# Substitutions in a nanobody against a Tll0287-like protein

The target, a Tll0287-like domain-containing protein from Bacteroidota: MKTPFYFIALISLVLFSSCKNETKETISASEKAAEIEEASSKIEPSYAQIGLDMAFSTKAQLGKNLMGTMKKKGTKEALKFCNVRAIPLTDSMATVHRARIKRVSDKTRNPNNKANETELKNIEAFKNALANGEQITPILETKNDSIFFYYPIVTNGMCLKCHGNKDSIDKDVLASLNTLYPTDTALDYSENQVRGIWSIQFKAK

The starting nanobody, numbered sequentially along its chain: DVQLQESGGGLVQAGGSLRLSCAASGSISDFFSMGWWRQAPGKEREFVARIYGGILTFLADSVKGRFTISIDSAENTLALQMNRLKPEDTAVYYCFAMDFDEYWGQGTQVTVSS

In silico complex, binder last:
């Protein structure tokens, strides 16, 4: 007579095959289930996901403040926000995440965002990947106890209001750019170009 | 204000498949990230799958090889293809989206019977 209870017998066989002298052991089914759930609940995100969460949460906060300023006070005041508040806000997010968070570029508007030698190599790698139609993925490097995470900042149509060619940018915006950023090189972008990168450093686990 | 609506939940036998969909008000391409979380009775909400920039996908270890997350640009939806379902996959599945704010759907029940 076949019994519909084969699943119980199979469970016993699995336990028997793995720990023969523990078939009568004191571990209950609820304790085994708790161990499985605890292991599951302790699965941590990959370093790529951790870096993406830091980058995108910082982007969200910067964008919320920028769009709020643009809506209430206009584009010229939004440029002043970027000039005065963007770096302090990014540093505040770095403190929240217990990380170092930067946005760096090879063509800077704010000279304090100049990429170092390693960051320039990563910018070039992302430009090449984009030009070749390759899927853009984060670049990760482990050095000592630190993870170095890099991810590109790619232009869209909204970016070009301030980063497009001079002929397409409002004259008031250009005048403000010349005043706020006299050494500005972050112009003449088109859509879907690498504007810069997220450069993020956090402790390895 | 962004609204997320899940669909495609239901009852399915173990080993079966379901496809969840999440429709958003407005263009789905405007989100920085979208994903799926689930909550079983008596458990905390747990990560299932996430997509960044419409391209980079991450899956929880418990669902790798069985679940696939994707964007359907033509339907303007986020999808979760769930294959080889197990009773342990029984939960309410929540759509998540993020732009400047975070948004959650109301959830859809998935029940996997043995």
């Amino acid at each position: 007579m076949k019994t519909p209870f084969y699943f119980i017998a199979l469970i016993s066989l699995v336990l028997f095959s793995s720990c023969k002298n523990e078939t009568k052991e004191t571990i209950s089914a609820s304790e085994k289930a708790a161990e499985i759930e605890e292991a599951s609940s302790k699965i941590e995100p990959s370093y790529a996901q951790i870096g993406l969460d830091m980058a995108f949460s910082t982007k969200a906060q910067l964008g919320k403040n920028l769009m709020g300023t643009m809506k209430k006070k206009g584009t010229k005041e939004a440029l002043k926000f970027c000039n005065v508040r963007a770096i302090p806000l990014t540093d505040s997010m770095a403190t929240v995440h217990r990380a170092r968070i930067k946005r760096v570029s090879d063509k800077t508007r704010n000279p304090n965002n100049k990429a170092n030698e390693t960051e320039l190599k990563n910018i070039e790698a992302f430009k090449n990947a984009l030009a070749n139609g390759e899927q853009i993925t984060p670049i990760l490097e482990t050095k000592n106890d630190s993870i170095f995470f890099y991810y590109p900042i790619v232009t869209n149509g909204m970016c070009l209001k301030c980063h497009g060619n001079k002929d397409s940018i409002d004259k008031d915006v250009l005048a403000s750019l010349n005043t706020l950023y006299p050494t500005d090189t972050a112009l003449d972008y088109s859509e879907n170009q690498v504007r810069g990168i997220w450069s993020i450093q956090f402790k390895a686990k | 204000d962004v609204q997320l609506q899940e669909s495609g939940g239901g009852l399915v036998q173990a080993g079966g498949s379901l496809r969840l969909s999440c429709a958003a008000s407005g263009s789905i391409s405007d989100f920085f990230s979208m994903g799926w979380w689930r909550q079983a009775p008596g458990k905390e909400r747990e990560f299932v799958a996430r997509i960044y920039g419409g391209i980079l996908t991450f899956l929880a270890d418990s669902v790798k090889g069985r679940f696939t997350i994707s964007i359907d640009s033509a339907e303007n939806t986020l999808a979760l293809q769930m294959n080889r379902l197990k009773p342990e996959d029984t939960a309410v599945y929540y759509c998540f989206a993020m732009d400047f704010d975070e948004y959650w759907g109301q959830g859809t029940q998935v029940t996997v019977s043995s």

The site centered on a target helix bearing Q49, L52, D53, F56, K59, A60 and K64, beside Y151 and a loop from Q135 to P138. The binder's CDR2 touched both helix and loop, while CDR1 and CDR3 lay against the helix. All structures and binding outcomes here were computed from models, not measured. Each candidate was compared with its parent, the best design up to then.

## Candidate 1

F32Y+I55N was predicted to bind more tightly and became the parent. In CDR1, F32 had packed against target F56, K59 and A60; tyrosine lay against D53, F56 and S57. In CDR2, I55's packing on target Q135 gave way to a backbone hydrogen bond. The binder also shifted, so neither substitution could be credited alone.

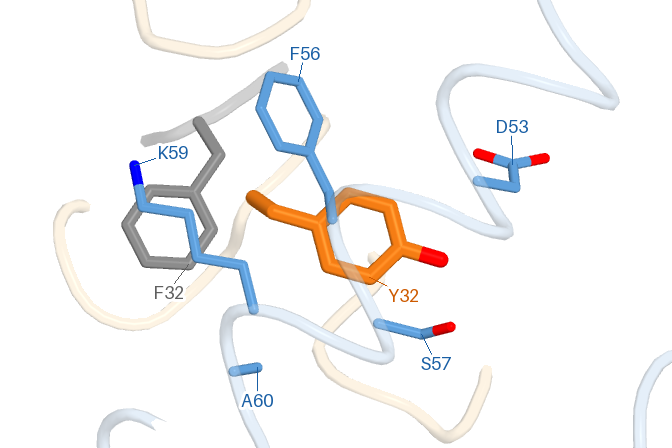
F32Y near target D53, F56 and S57, with the old side chain gray, the new one orange and target residues blue. Only one of the repeated predictions is pictured each time, with dashes for its possible hydrogen bonds; the description keeps to bonds found in a majority of the models.

## Candidate 2

R50M+F58G greatly reduced predicted binding, and no reliable complex emerged. In the parent's CDR2, R50 formed a salt bridge with target D53, and F58 covered target A48, Q49 and L52. Methionine lacks the charge and glycine the ring; either loss could have been responsible.

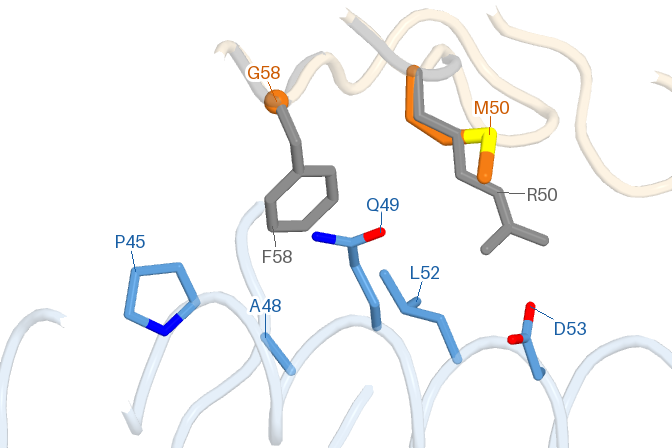
R50M+F58G overlaid on the parent's pose, near target Q49, L52 and D53.

## Candidate 3

Y52F improved predicted binding and was carried forward. This CDR2 ring kept its packing against target Q49, L52, D53 and F56 but lost hydrogen bonds to D53 and the Q49 backbone. As the binder shifted, its Y32 gained a hydrogen bond to target D53. The ring apparently mattered more than its hydroxyl.

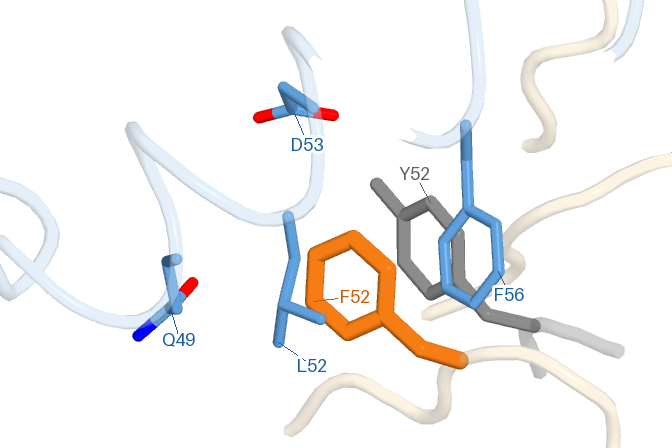
Y52F among target Q49, L52, D53 and F56.

## Candidate 4

With F52V, the nanobody was predicted to bind much more weakly. Valine still touched target L52 and F56 but no longer reached Q49 or D53. A small hydrophobic side chain seemed unable to fill the ring's space.

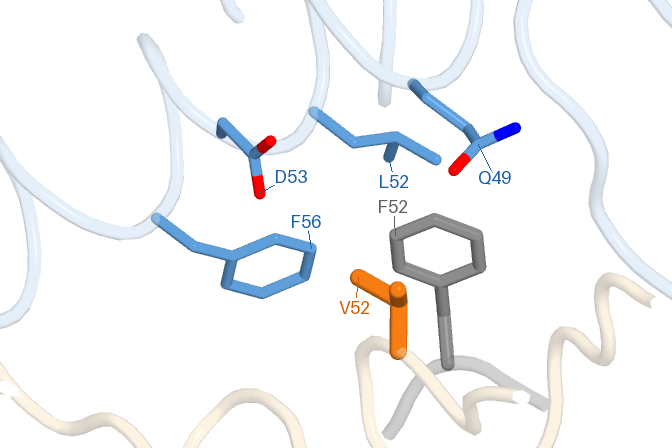
F52V beside target Q49, L52, D53 and F56.

## Candidate 5

Predicted binding fell steeply with Y32F+F52V+N55S, and the placement was uncertain. Binder position 32 lost the hydroxyl that had bonded to target D53, while N55 had only grazed target Q135. F52V, already damaging alone, was the likeliest cause.

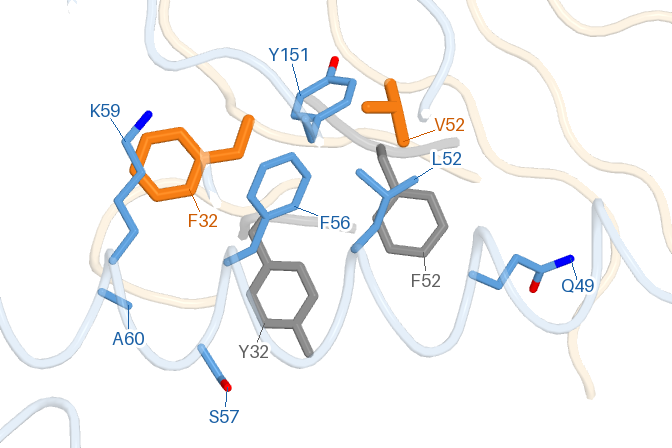
Y32F and F52V near target Q49, L52, F56 and S57.

## Candidate 6

R50S+F52M+L56F was also predicted to bind far more weakly, with no dependable pose. It removed the charge facing target D53, replaced the binder's F52 ring with a flexible chain, and enlarged binder L56, which had nestled against target L52 and Y151. These effects could not be separated.

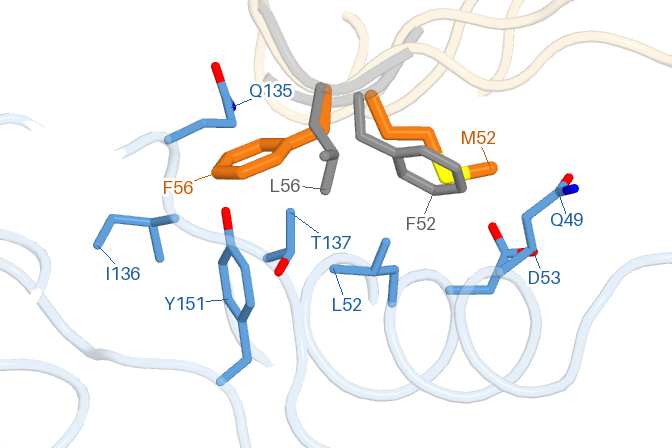
F52M and L56F overlaid on the parent's pose, near target L52, D53 and Y151.

## Candidate 7

G53E+F100L was predicted to bind more tightly, making it the new parent. In CDR2, glycine had scarcely met target F56; glutamate packed against it and formed a salt bridge with target K59. In CDR3, leucine contacted target A60 and Q61, where phenylalanine had touched M93. Either substitution may have helped.

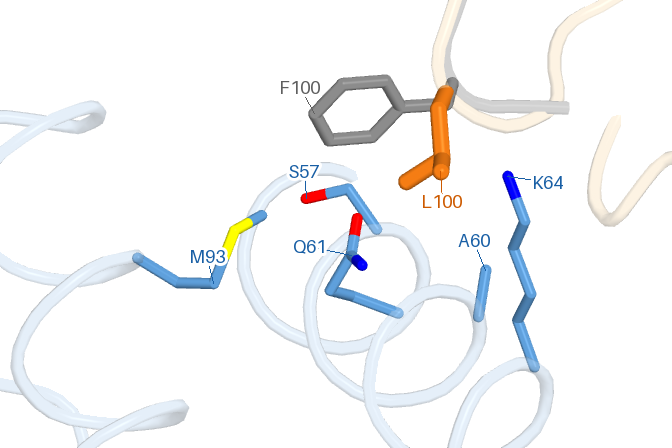
F100L near target A60, Q61, K64 and M93.

## Candidate 8

Y32R+F52M sharply reduced predicted binding. Arginine touched target F56, S57 and A60 but lost tyrosine's contacts with D53. Methionine reached the same target residues as binder F52 had, yet the nanobody docked differently. Flexible chains may have been poor replacements for flat rings.

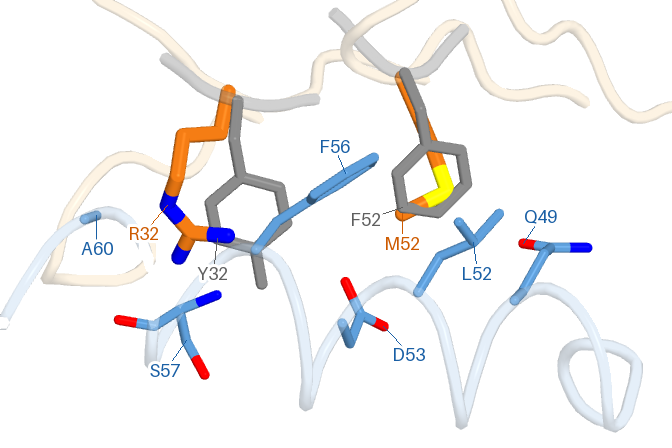
Y32R+F52M near target L52, D53, F56 and S57.

## Candidate 9

Y32K+N55T+T57Y was predicted to bind much more weakly. Lysine packed against target F56 and A60, abandoning D53 and S57. Threonine only brushed target Q135, without N55's backbone hydrogen bond. Binder position 57 made no lasting contact before or after.

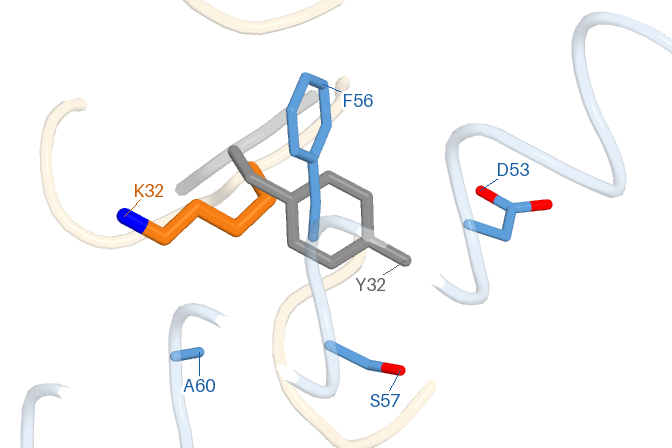
Y32K near target D53, F56, S57 and A60.

## Candidate 10

Y32F left predicted binding essentially unchanged, so the parent stayed. Phenylalanine kept the packing against target F56 and S57 while losing the contacts with D53. In this background, the hydroxyl's hydrogen bond appeared dispensable.

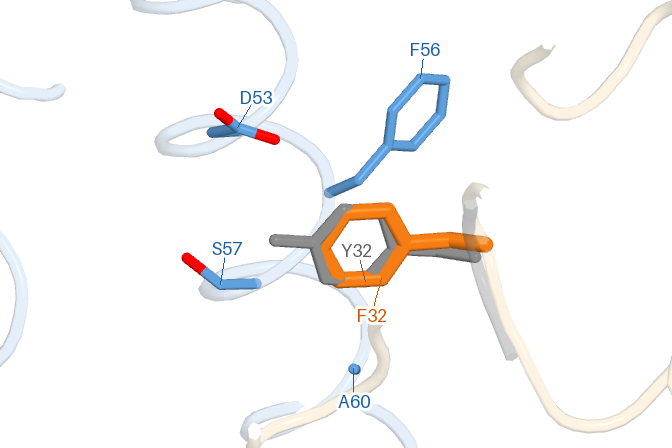
Y32F beside target D53, F56, S57 and A60.

## Candidate 11

For Y32W+F52H+L100I, predicted binding was greatly reduced and the complex was poorly defined. Tryptophan added bulk beside target F56, histidine put a smaller, polar ring by target L52, and isoleucine changed the branching near target A60. The first two plausibly disturbed the aromatic packing, though neither was tested alone.

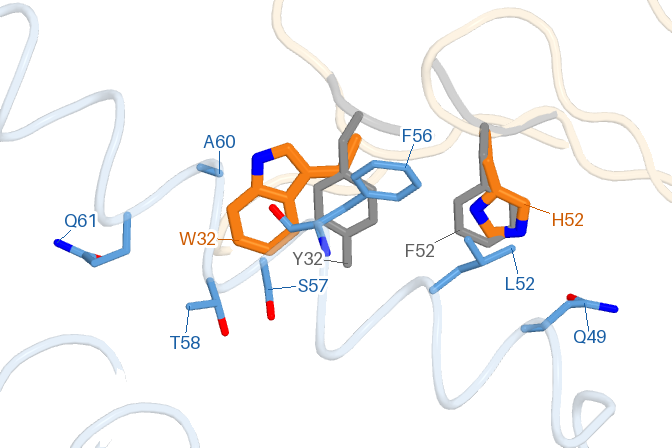
Y32W and F52H overlaid on the parent's pose, near target L52, F56 and S57.

## Candidate 12

F52K+L100N was predicted to bind far more weakly and had no convincing pose. Lysine brought a charge where the ring had met target L52 and F56, probably an unfavorable exchange despite the nearby D53. Asparagine made the side chain facing target A60 and Q61 polar.

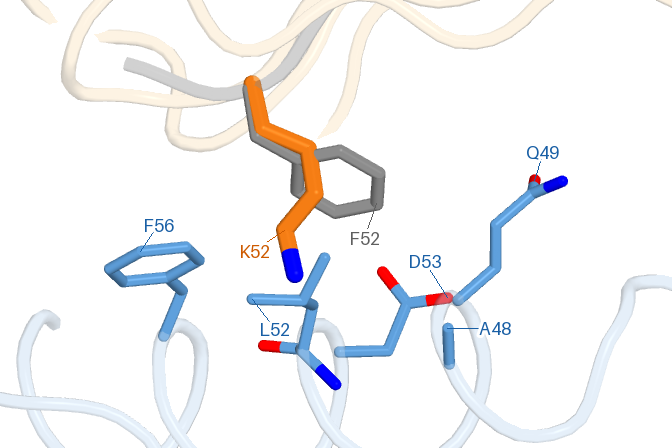
F52K overlaid on the parent's pose, near target Q49, L52, D53 and F56.

## Candidate 13

Predicted binding was about the same with L100T, which was not retained. Threonine preserved contact with target A60 and Q61 and added K64. This position evidently tolerated a smaller, more polar residue.

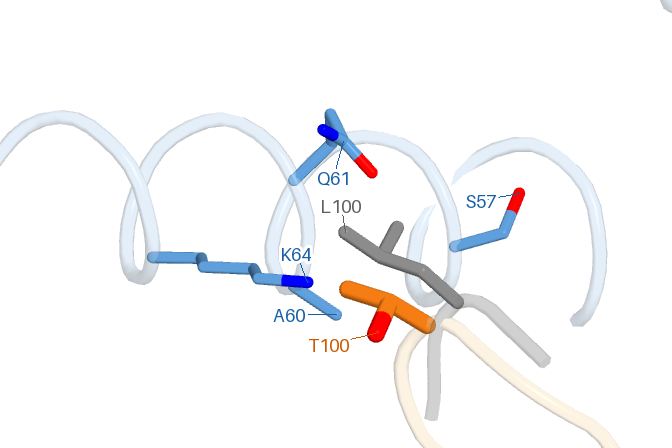
L100T beside target A60, Q61 and K64.

## Candidate 14

Y32F+R50V+N55D strongly reduced predicted binding, leaving the pose unresolved. Since Y32F alone had been neutral, suspicion fell on the other two. Valine could not form R50's salt bridge with target D53, and aspartate added a charge where N55 had bonded to target Q135.

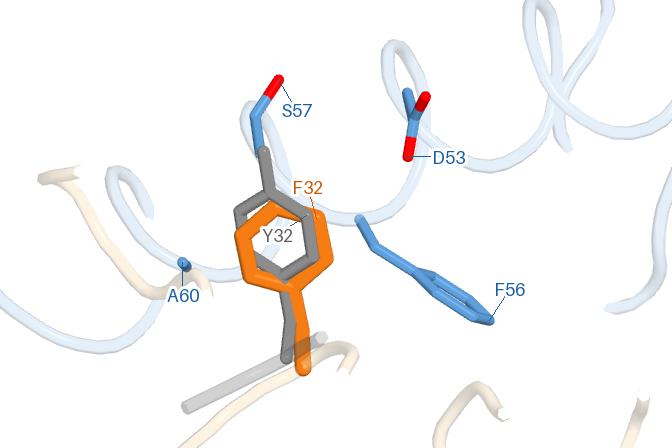
Y32F near target D53, F56, S57 and A60.

## Candidate 15

Y32W+R50W was predicted to bind much more weakly, in a different pose. Binder W32 met target F56, K59 and A60, leaving D53 and S57. Binder W50 packed against target Q49 and D53, but that contact apparently could not replace the salt bridge.

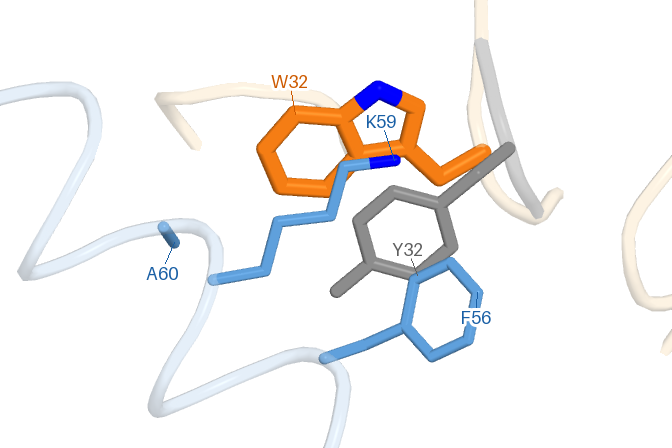
Y32W near target F56, K59 and A60, with the parent overlaid on the new pose.

## Candidate 16

E53W+M98K+D99G improved predicted binding and was kept. Tryptophan gave up the salt bridge with target K59 and packed against both F56 and K59; a broad ring can suit a phenyl group and lysine's hydrocarbon stem. In CDR3, position 98 still only grazed target D53, position 99 made no persistent contact, and L100 gained target K64. The individual contributions remained unknown.

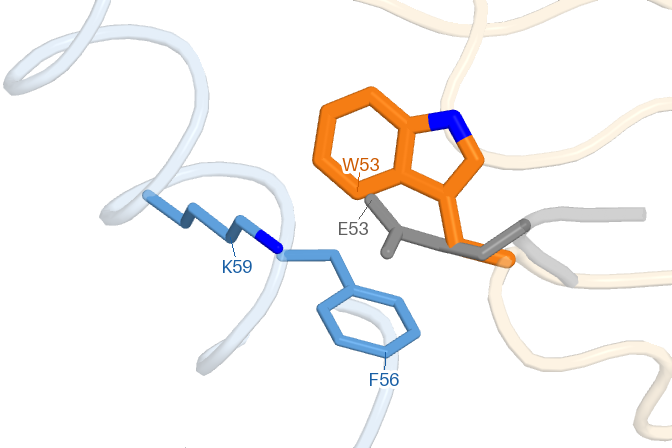
E53W beside target F56 and K59.

## The resulting design

Candidate 16 was the best overall, with a confidently modeled interface, and was predicted to bind far more tightly than the start. It carried F32Y+Y52F+G53W+I55N+M98K+D99G+F100L.

Its sequence: DVQLQESGGGLVQAGGSLRLSCAASGSISDFYSMGWWRQAPGKEREFVARIFWGNLTFLADSVKGRFTISIDSAENTLALQMNRLKPEDTAVYYCFAKGLDEYWGQGTQVTVSS

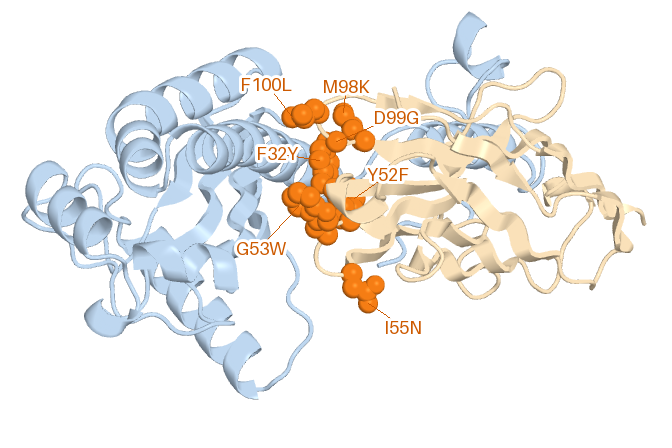
The final complex, with the target pale blue, the binder pale orange and side chains differing from the start as orange spheres.

## What the predictions favored

The predictions favored aromatic side chains around target F56. The clearest preference was at binder position 52, where phenylalanine outperformed tyrosine and valine in single substitutions. Binder position 32 accepted tyrosine or phenylalanine. Tryptophan at binder position 53 covered target F56 and K59, although its benefit was never isolated.

Target D53 appeared to want binder R50's positive charge: every candidate lacking it was predicted to bind far more weakly, though each had other substitutions too. Binder L56 and F58 supplied hydrophobic packing around target L52, and binder G54 made a backbone hydrogen bond to target Q135. Binder position 100, facing target A60 and Q61, accepted leucine or threonine.

The predictions argued most directly against shrinking binder F52 to valine. Combined substitutions also cautioned against replacing binder R50 or F58, enlarging L56, putting methionine, histidine or lysine at 52, or putting arginine, lysine or tryptophan at 32.